# Fitting a nanobody to a TPR-repeat protein

A methionine on one helix of the target, a TPR-repeat protein from the Parcubacteria group, draws several side chains of the starting nanobody around it. All structures and binding outcomes here are computed, not measured.

Target: MEHESTKEAIALNDKGNALYQLGNYQEAIKAYNEALKIDPKSVIVLNNKGNALRRMCCYMEMLEVCVEVINIDENNETARRNMAIAMPHLT

Starting binder: EVQLVESGGGLVQAGGSLRLSCVASGIIIDNRVTAWYRQPPGNERDWVATIVRSTPEYADSVKGRFTVSRDNAKNTLYLQMNSLEPEDTATYYCWDFSDRIWGQGTLVTVSS

Computed backbone of the complex, before any changes:
Amino acid sequence: MEHESTKEAIALNDKGNALYQLGNYQEAIKAYNEALKIDPKSVIVLNNKGNALRRMCCYMEMLEVCVEVINIDENNETARRNMAIAMPHLT
Amino acid sequence: EVQLVESGGGLVQAGGSLRLSCVASGIIIDNRVTAWYRQPPGNERDWVATIVRSTPEYADSVKGRFTVSRDNAKNTLYLQMNSLEPEDTATYYCWDFSDRIWGQGTLVTVSS
């Protein structure tokens, strides 16, 4: 059985991660968003997007992502940490 | 009309406890991100605690002393504040993420 869409989502996430490591956070987010079109409930990709949003100081959008992760995986440690980082900036 | 109304503030001695309430109307807080912030006299508003579903998070300065909780039947958010310190003196505000709504605030004064 061919898992082409799964492989495509993984490749897009890997592209996002490479862009993230180069400091290209806006482009990383574009790649993560493309991966999320294929796998909308990927906690891994959502958390990677949240980390890129953090680096861009986009705290409202970061909280939106954290909430999405918590709705999928209530005990997710990365989302909880990111929420605690975002909340002080949401005034 | 969406409203958040805080209550339970007052004067308390250091080491004491208070419970703040935030009664919501026009929204159901069960499925929302809701939070407590505080504004010390002459300072900016600081985050205190947040609850999302059943997951609470706390600012480091209050962790272990404060507990955020919700009573869905009363549509009310609570902040239990124990081991209060003079540095906890502030106006405490309830906040809703979805509608970006603040309450009017309730003053807590912690005396030495």
């Amino acid at each position: 059985m061919e898992h082409e869409s799964t492989k495509e989502a993984i490749a897009l996430n890997d592209k996002g991660n490479a862009l993230y490591q180069l400091g290209n956070y806006q482009e990383a987010i574009k790649a993560y968003n493309e991966a999320l079109k294929i796998d909308p409930k990927s906690v891994i990709v959502l958390n990677n997007k949240g980390n890129a949003l953090r680096r861009m100081c986009c705290y409202m959008e970061m909280l939106e992502v954290c909430v999405e992760v918590i709705n999928i995986d209530e005990n997710n440690e990365t989302a909880r940490r990111n929420m605690a980082i975002a909340m002080p900036h949401l005034t | 009309e969406v409203q958040l109304v805080e209550s339970g503030g007052g004067l308390v001695q250091a080491g004491g406890s208070l419970r703040l309430s935030c009664v919501a109307s026009g929204i159901i807080i069960d499925n929302r991100v809701t939070a407590w912030y505080r504004q010390p006299p002459g300072n900016e508003r600081d985050w205190v605690a947040t609850i999302v579903r059943s997951t609470p998070e706390y600012a480091d300065s209050v962790k272990g002393r404060f507990t955020v909780s919700r009573d869905n039947a009363k549509n009310t958010l609570y902040l239990q504040m124990n081991s209060l310190e003079p540095e906890d003196t502030a106006t405490y505000y309830c906040w809703d993420f979805s509608d970006r709504i603040w309450g009017q605030g309730t003053l807590v004064t912690v005396s030495s």

Numbering runs sequentially along each chain, not by an antibody scheme. That methionine is target M87, met by binder Y37, W47, T50 and W95. The binder's CDR2 loop reaches target I70, N71, E74, R80 and M83, while CDR3 covers target M60, L63 and E64. Each step makes swaps in the template, the best binder so far.

## Step 1: A35->H + R53->E

Might this variant be expected to bind more poorly?

Result: Yes, far poorer binding is predicted.

In the template, CDR1's A35 grazes target M87, and R53 hydrogen-bonds to the backbone of target N71. The variant has no reliable pose. Histidine may crowd M87, or glutamate may repel target E74.

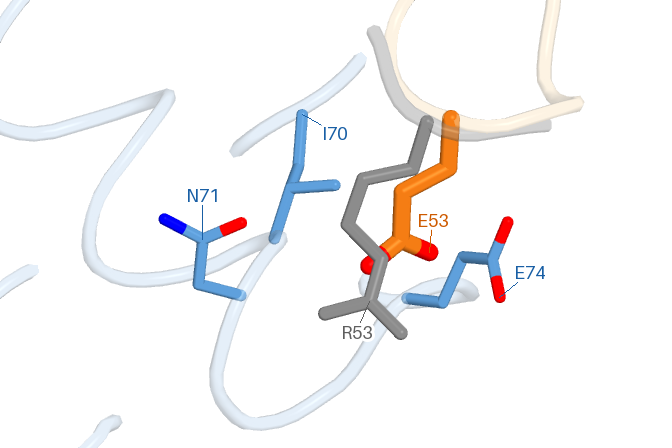
R53->E near target I70, N71 and E74, overlaid on the earlier pose, with the old side chain gray, the new orange and the target blue. Only one of the repeated predictions is pictured each time, with dashes for its possible hydrogen bonds; the text follows the consensus of the predictions, so the two can differ.

## Step 2: V52->L + F97->M + R100->Q

Is this variant a stronger predicted binder than the template?

Result: Yes, stronger, and it becomes the template.

M97 keeps phenylalanine's contacts with target M60, L63 and E64 and adds V67, perhaps through its flexibility. L52 trades target M83 for V67, and Q100 still rests on target M60. No swap can take sole credit.

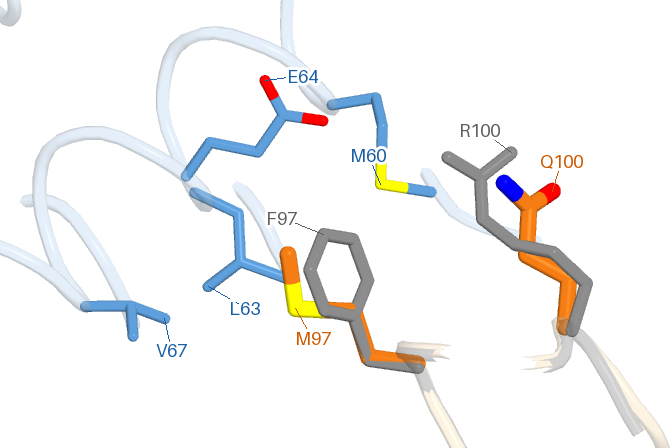
F97->M + R100->Q beside target M60, L63, E64 and V67.

## Step 3: R53->Q + W95->V + M97->N

Is predicted binding preserved, improved or reduced?

Result: Preserved, and the template stays.

V95 loses tryptophan's hold on target M60 and M87, and N97 leaves the target's M60 patch for M87. New contacts may compensate: Q53 hydrogen-bonds to target N71, and binder V33 reaches target L63 and M87.

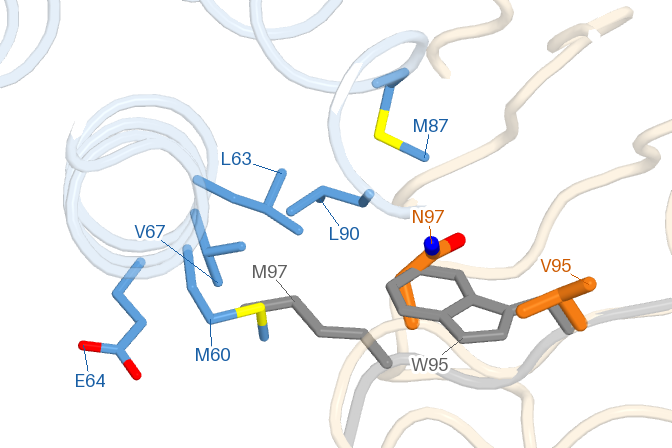
M97->N + W95->V with target M60, L63, E64, V67, M87 and L90.

## Step 4: T55->M

Would this variant be predicted to bind more weakly or more strongly?

Result: Probably neither, so T55 stays.

Threonine hydrogen-bonds to target E74 and touches R80. Methionine gives up those bonds but lies against target I70, R80 and M83, apparently an even trade of polar for nonpolar contact.

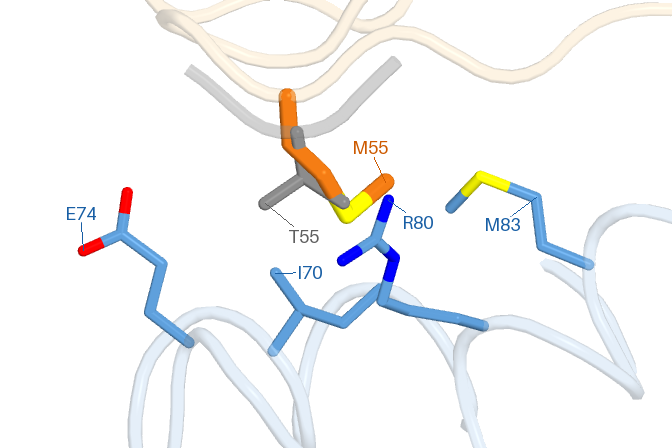
T55->M among target I70, E74, R80 and M83.

## Step 5: T50->I

Might isoleucine here be expected to weaken binding?

Result: No, similar binding is predicted, and the template stays.

I50 extends threonine's contact with target M87 to L63 and M83. Binder W95 loses M87, however, and S54 loses its backbone bond to target E74, possibly cancelling the gain.

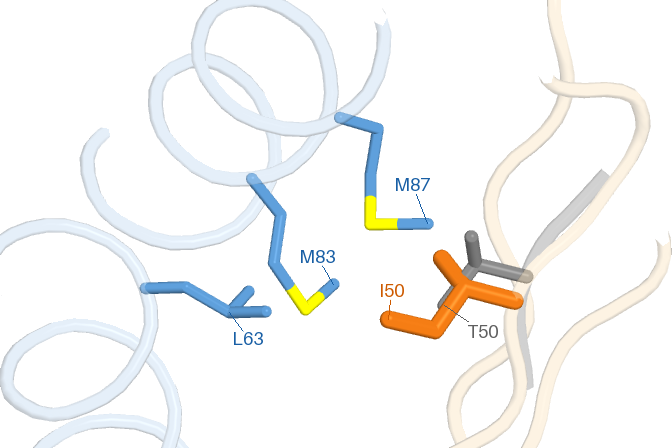
T50->I beside target L63, M83 and M87.

## Step 6: T50->D + S54->T + T55->N

Is this variant predicted to bind more strongly?

Result: No, far more weakly.

No dependable pose emerges. Aspartate puts a charge where threonine meets the nonpolar target M87, a plausible cost, but both hydrogen-bond partners of target E74 change too.

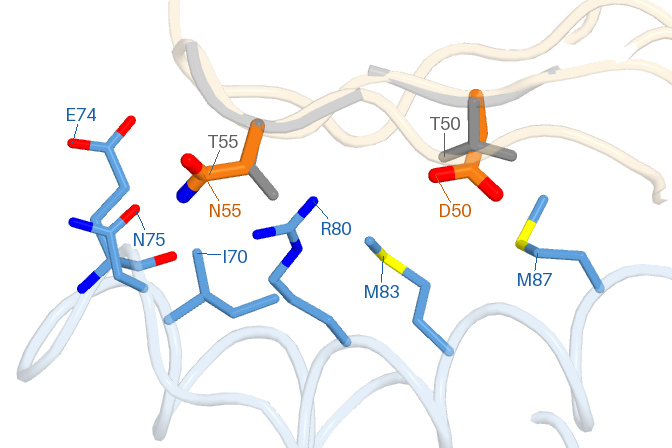
T55->N + T50->D overlaid on the earlier pose, with target I70, E74, N75, R80, M83 and M87.

## Step 7: S54->N

Does modelled binding hold, rise or fall?

Result: It holds, and S54 stays.

Asparagine keeps the backbone hydrogen bond to target E74 but loses serine's side-chain bond, which therefore seems dispensable here.

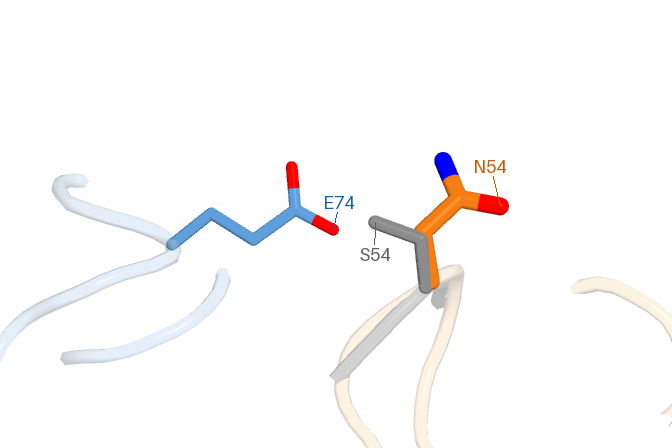
S54->N beside target E74.

## Step 8: R53->V + Q100->L

Would predicted binding be weaker or stronger with these swaps?

Result: Weaker, most likely.

R53 rests on target N71 and Q100 on target M60, whereas both replacements only brush those partners. Binder S54 also loses its backbone bond to target E74. These edge positions may suit long, polar side chains.

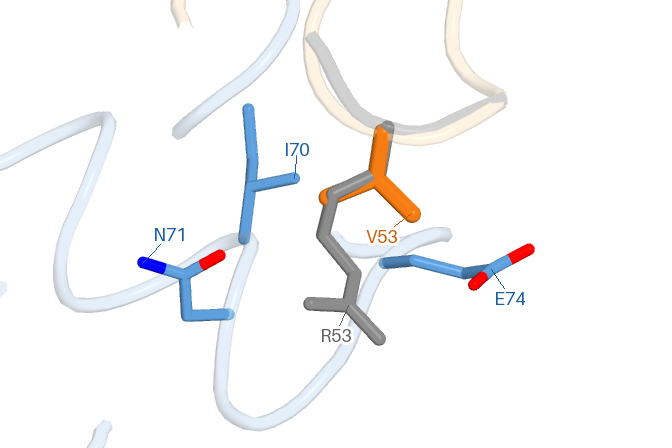
R53->V near target I70, N71 and E74.

## Step 9: A35->L + S54->G

Is poorer binding expected from this pair?

Result: Yes, much poorer binding is expected.

L35 presses on target M87, which alanine only grazes, while binder W95 slips from M87 to target L90. G54 loses its hold on target E74. Crowding, a looser loop or both could be responsible.

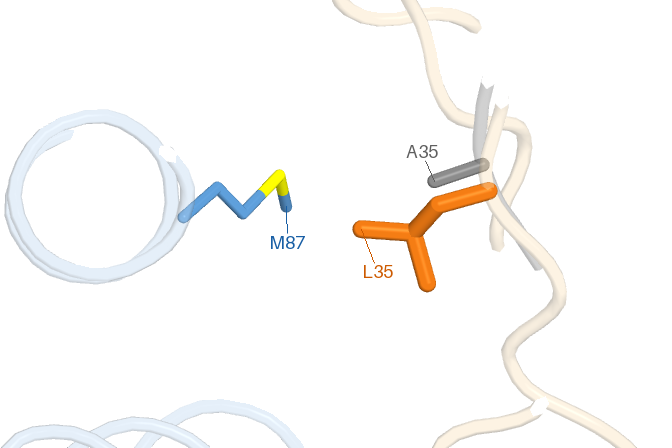
A35->L beside target M87.

## Step 10: L52->V + T55->M

Is this variant a stronger predicted binder?

Result: Yes, and it becomes the template.

V52 keeps target V67 and I70 and regains M83. M55 again exchanges bonds to target E74 for contact with I70, R80 and M83. Since T55->M alone is neutral, the smaller valine seems to matter, perhaps by leaving methionine room.

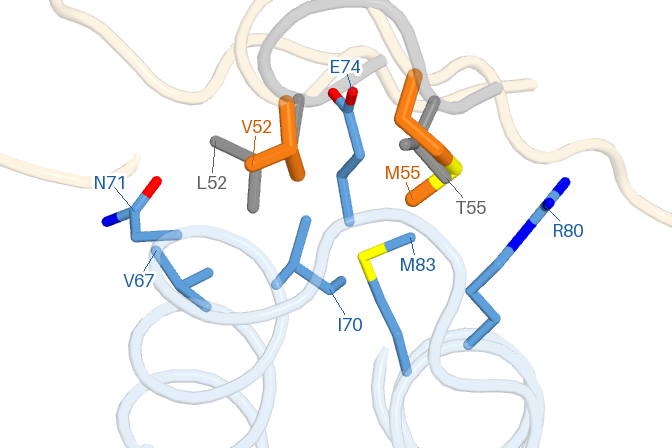
L52->V + T55->M with target V67, I70, N71, E74, R80 and M83.

## Step 11: T50->Y + R53->N

Is predicted binding preserved, improved or reduced by this pair?

Result: Reduced.

Y50 adds target M83 and a hydrogen bond to the backbone of R80, but binder V52, M55 and E57 each lose a contact, suggesting that the ring displaces them. The shorter N53 loses arginine's bond to target N71.

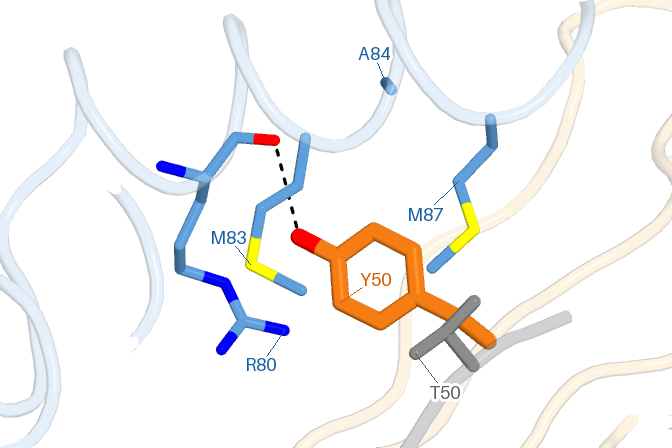
T50->Y with target R80, M83, A84 and M87.

## Step 12: V33->D

Would aspartate make modelled binding weaker or stronger?

Result: Weaker, most likely.

In CDR1, V33 sits against target V67, which D33 hardly reaches. A charged group probably makes a poor partner for this nonpolar spot.

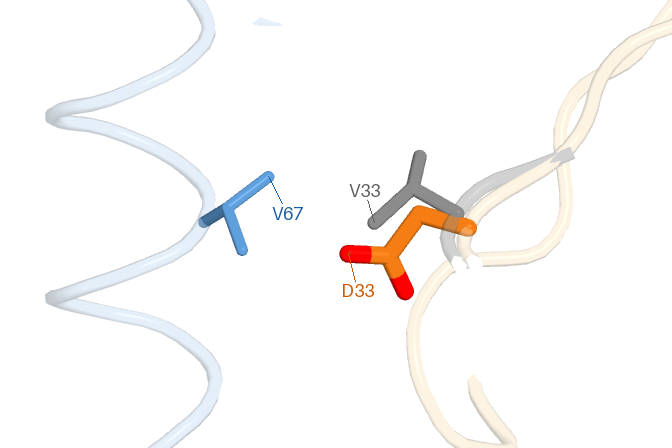
V33->D beside target V67.

## Step 13: T50->I

Might this swap be expected to weaken the current template?

Result: No, it is predicted to bind better, and I50 is carried forward.

Isoleucine keeps target M87 and adds M83, this time with no losses elsewhere. The same swap is neutral in step 5, so its value appears to depend on having V52 and M55 nearby.

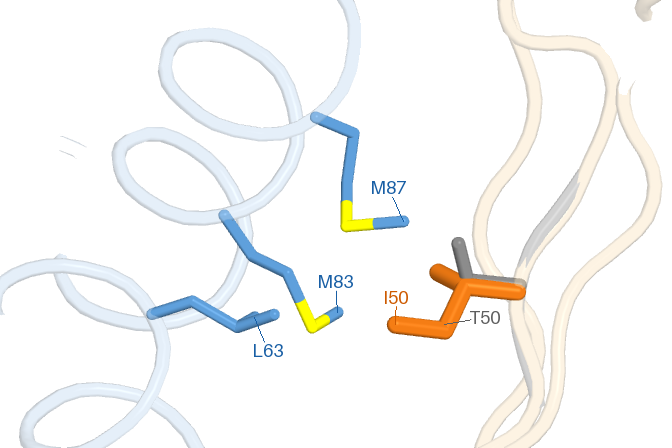
T50->I with target L63, M83 and M87.

## Step 14: I50->Y

Does tyrosine give a stronger predicted binder?

Result: No, a far weaker one.

Y50 keeps target M83 and M87, adds A84 and bonds to the backbone of R80. Yet binder V52 loses target V67 and binder E57 loses target M83, as in step 11. The ring seems too bulky, whatever contacts it adds.

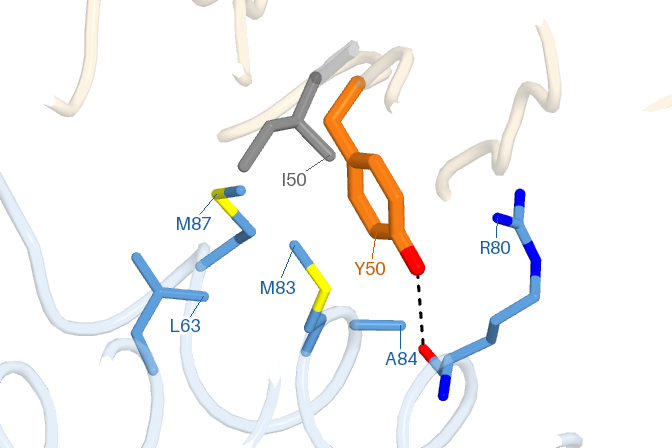
I50->Y among target L63, R80, M83, A84 and M87.

## Step 15: I50->T + M55->V + M97->L

Does computed binding hold, rise or fall?

Result: It falls.

T50 and V55 both let go of target M83, and L97 loses target E64 and V67. Binder R53 gains a salt bridge to target E74, apparently too little to compensate. Undoing step 13 probably contributes.

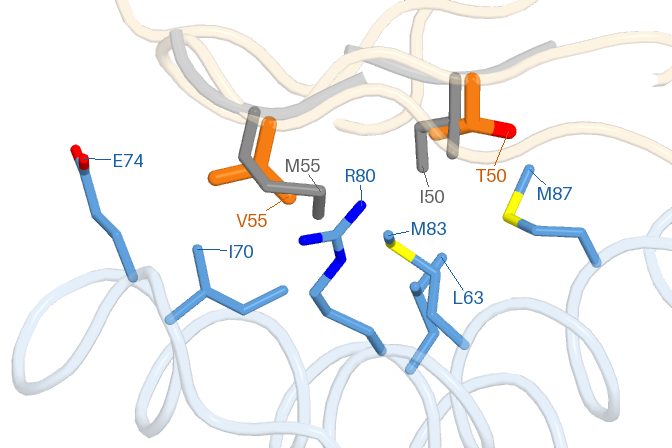
M55->V + I50->T with target L63, I70, E74, R80, M83 and M87.

## Step 16: M55->V

Would this swap alone weaken or strengthen predicted binding?

Result: Probably neither, so M55 stays.

Valine keeps target I70 and R80 and trades M83 for E74. This tolerance points to positions 50 and 97 as likelier causes of the decline in step 15.

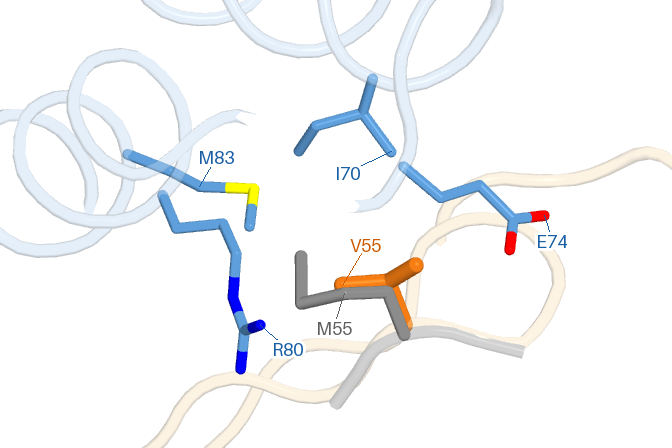
M55->V among target I70, E74, R80 and M83.

## Step 17: A35->L + I50->L + R53->K

Might this variant be expected to bind more poorly?

Result: Yes, far more poorly in the model.

L50 keeps isoleucine's partners, but K53 loses arginine's hydrogen bonds to target I70 and N71. L35 again presses on target M87, while framework residues Y37 and W47 lose contacts, among them Y37's bond to the M87 backbone. Crowding is plausible but not isolated.

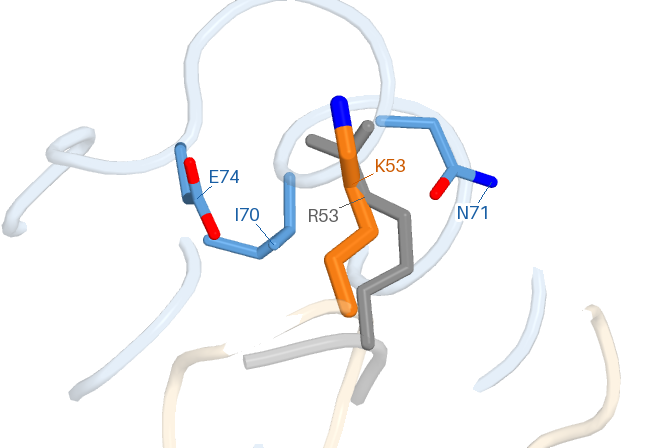
R53->K near target I70, N71 and E74.

## What this target wants

The best design comes from step 13. It carries T50->I + T55->M + F97->M + R100->Q and is predicted to bind far better than the start, with a confidently modelled interface.

Final binder: EVQLVESGGGLVQAGGSLRLSCVASGIIIDNRVTAWYRQPPGNERDWVAIIVRSMPEYADSVKGRFTVSRDNAKNTLYLQMNSLEPEDTATYYCWDMSDQIWGQGTLVTVSS

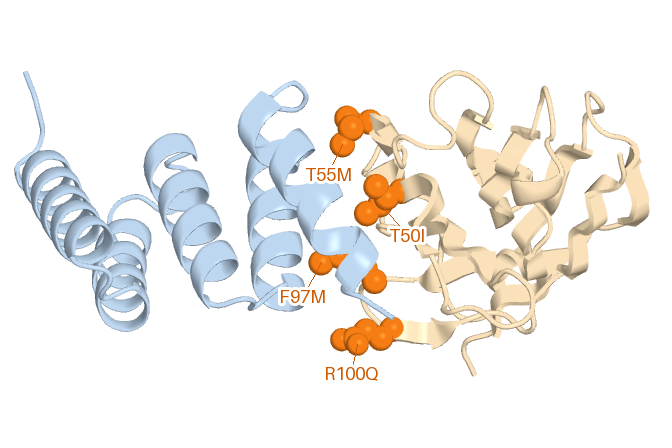
The final complex, target pale blue and binder pale orange, with side chains that differ from the start as orange spheres.

The predictions favor moderately sized nonpolar side chains over target V67, I70, M83 and M87: binder V33, I50 and V52, with methionine or valine at 55. Framework Y37 and W47, never varied, flank target M87. W95 and M97 cover target M60 and L63, though one variant manages without them.

At the edges, the favored design is polar. Binder R53 hydrogen-bonds to target I70 and N71, S54 bonds to target E74, E57 pairs with target R80, and Q100 rests on target M60.

The predictions argue against aspartate at binder position 33 and tyrosine at 50. They also suggest keeping 35 small and avoiding acids at 50 and 53, although those swaps only ever come with others.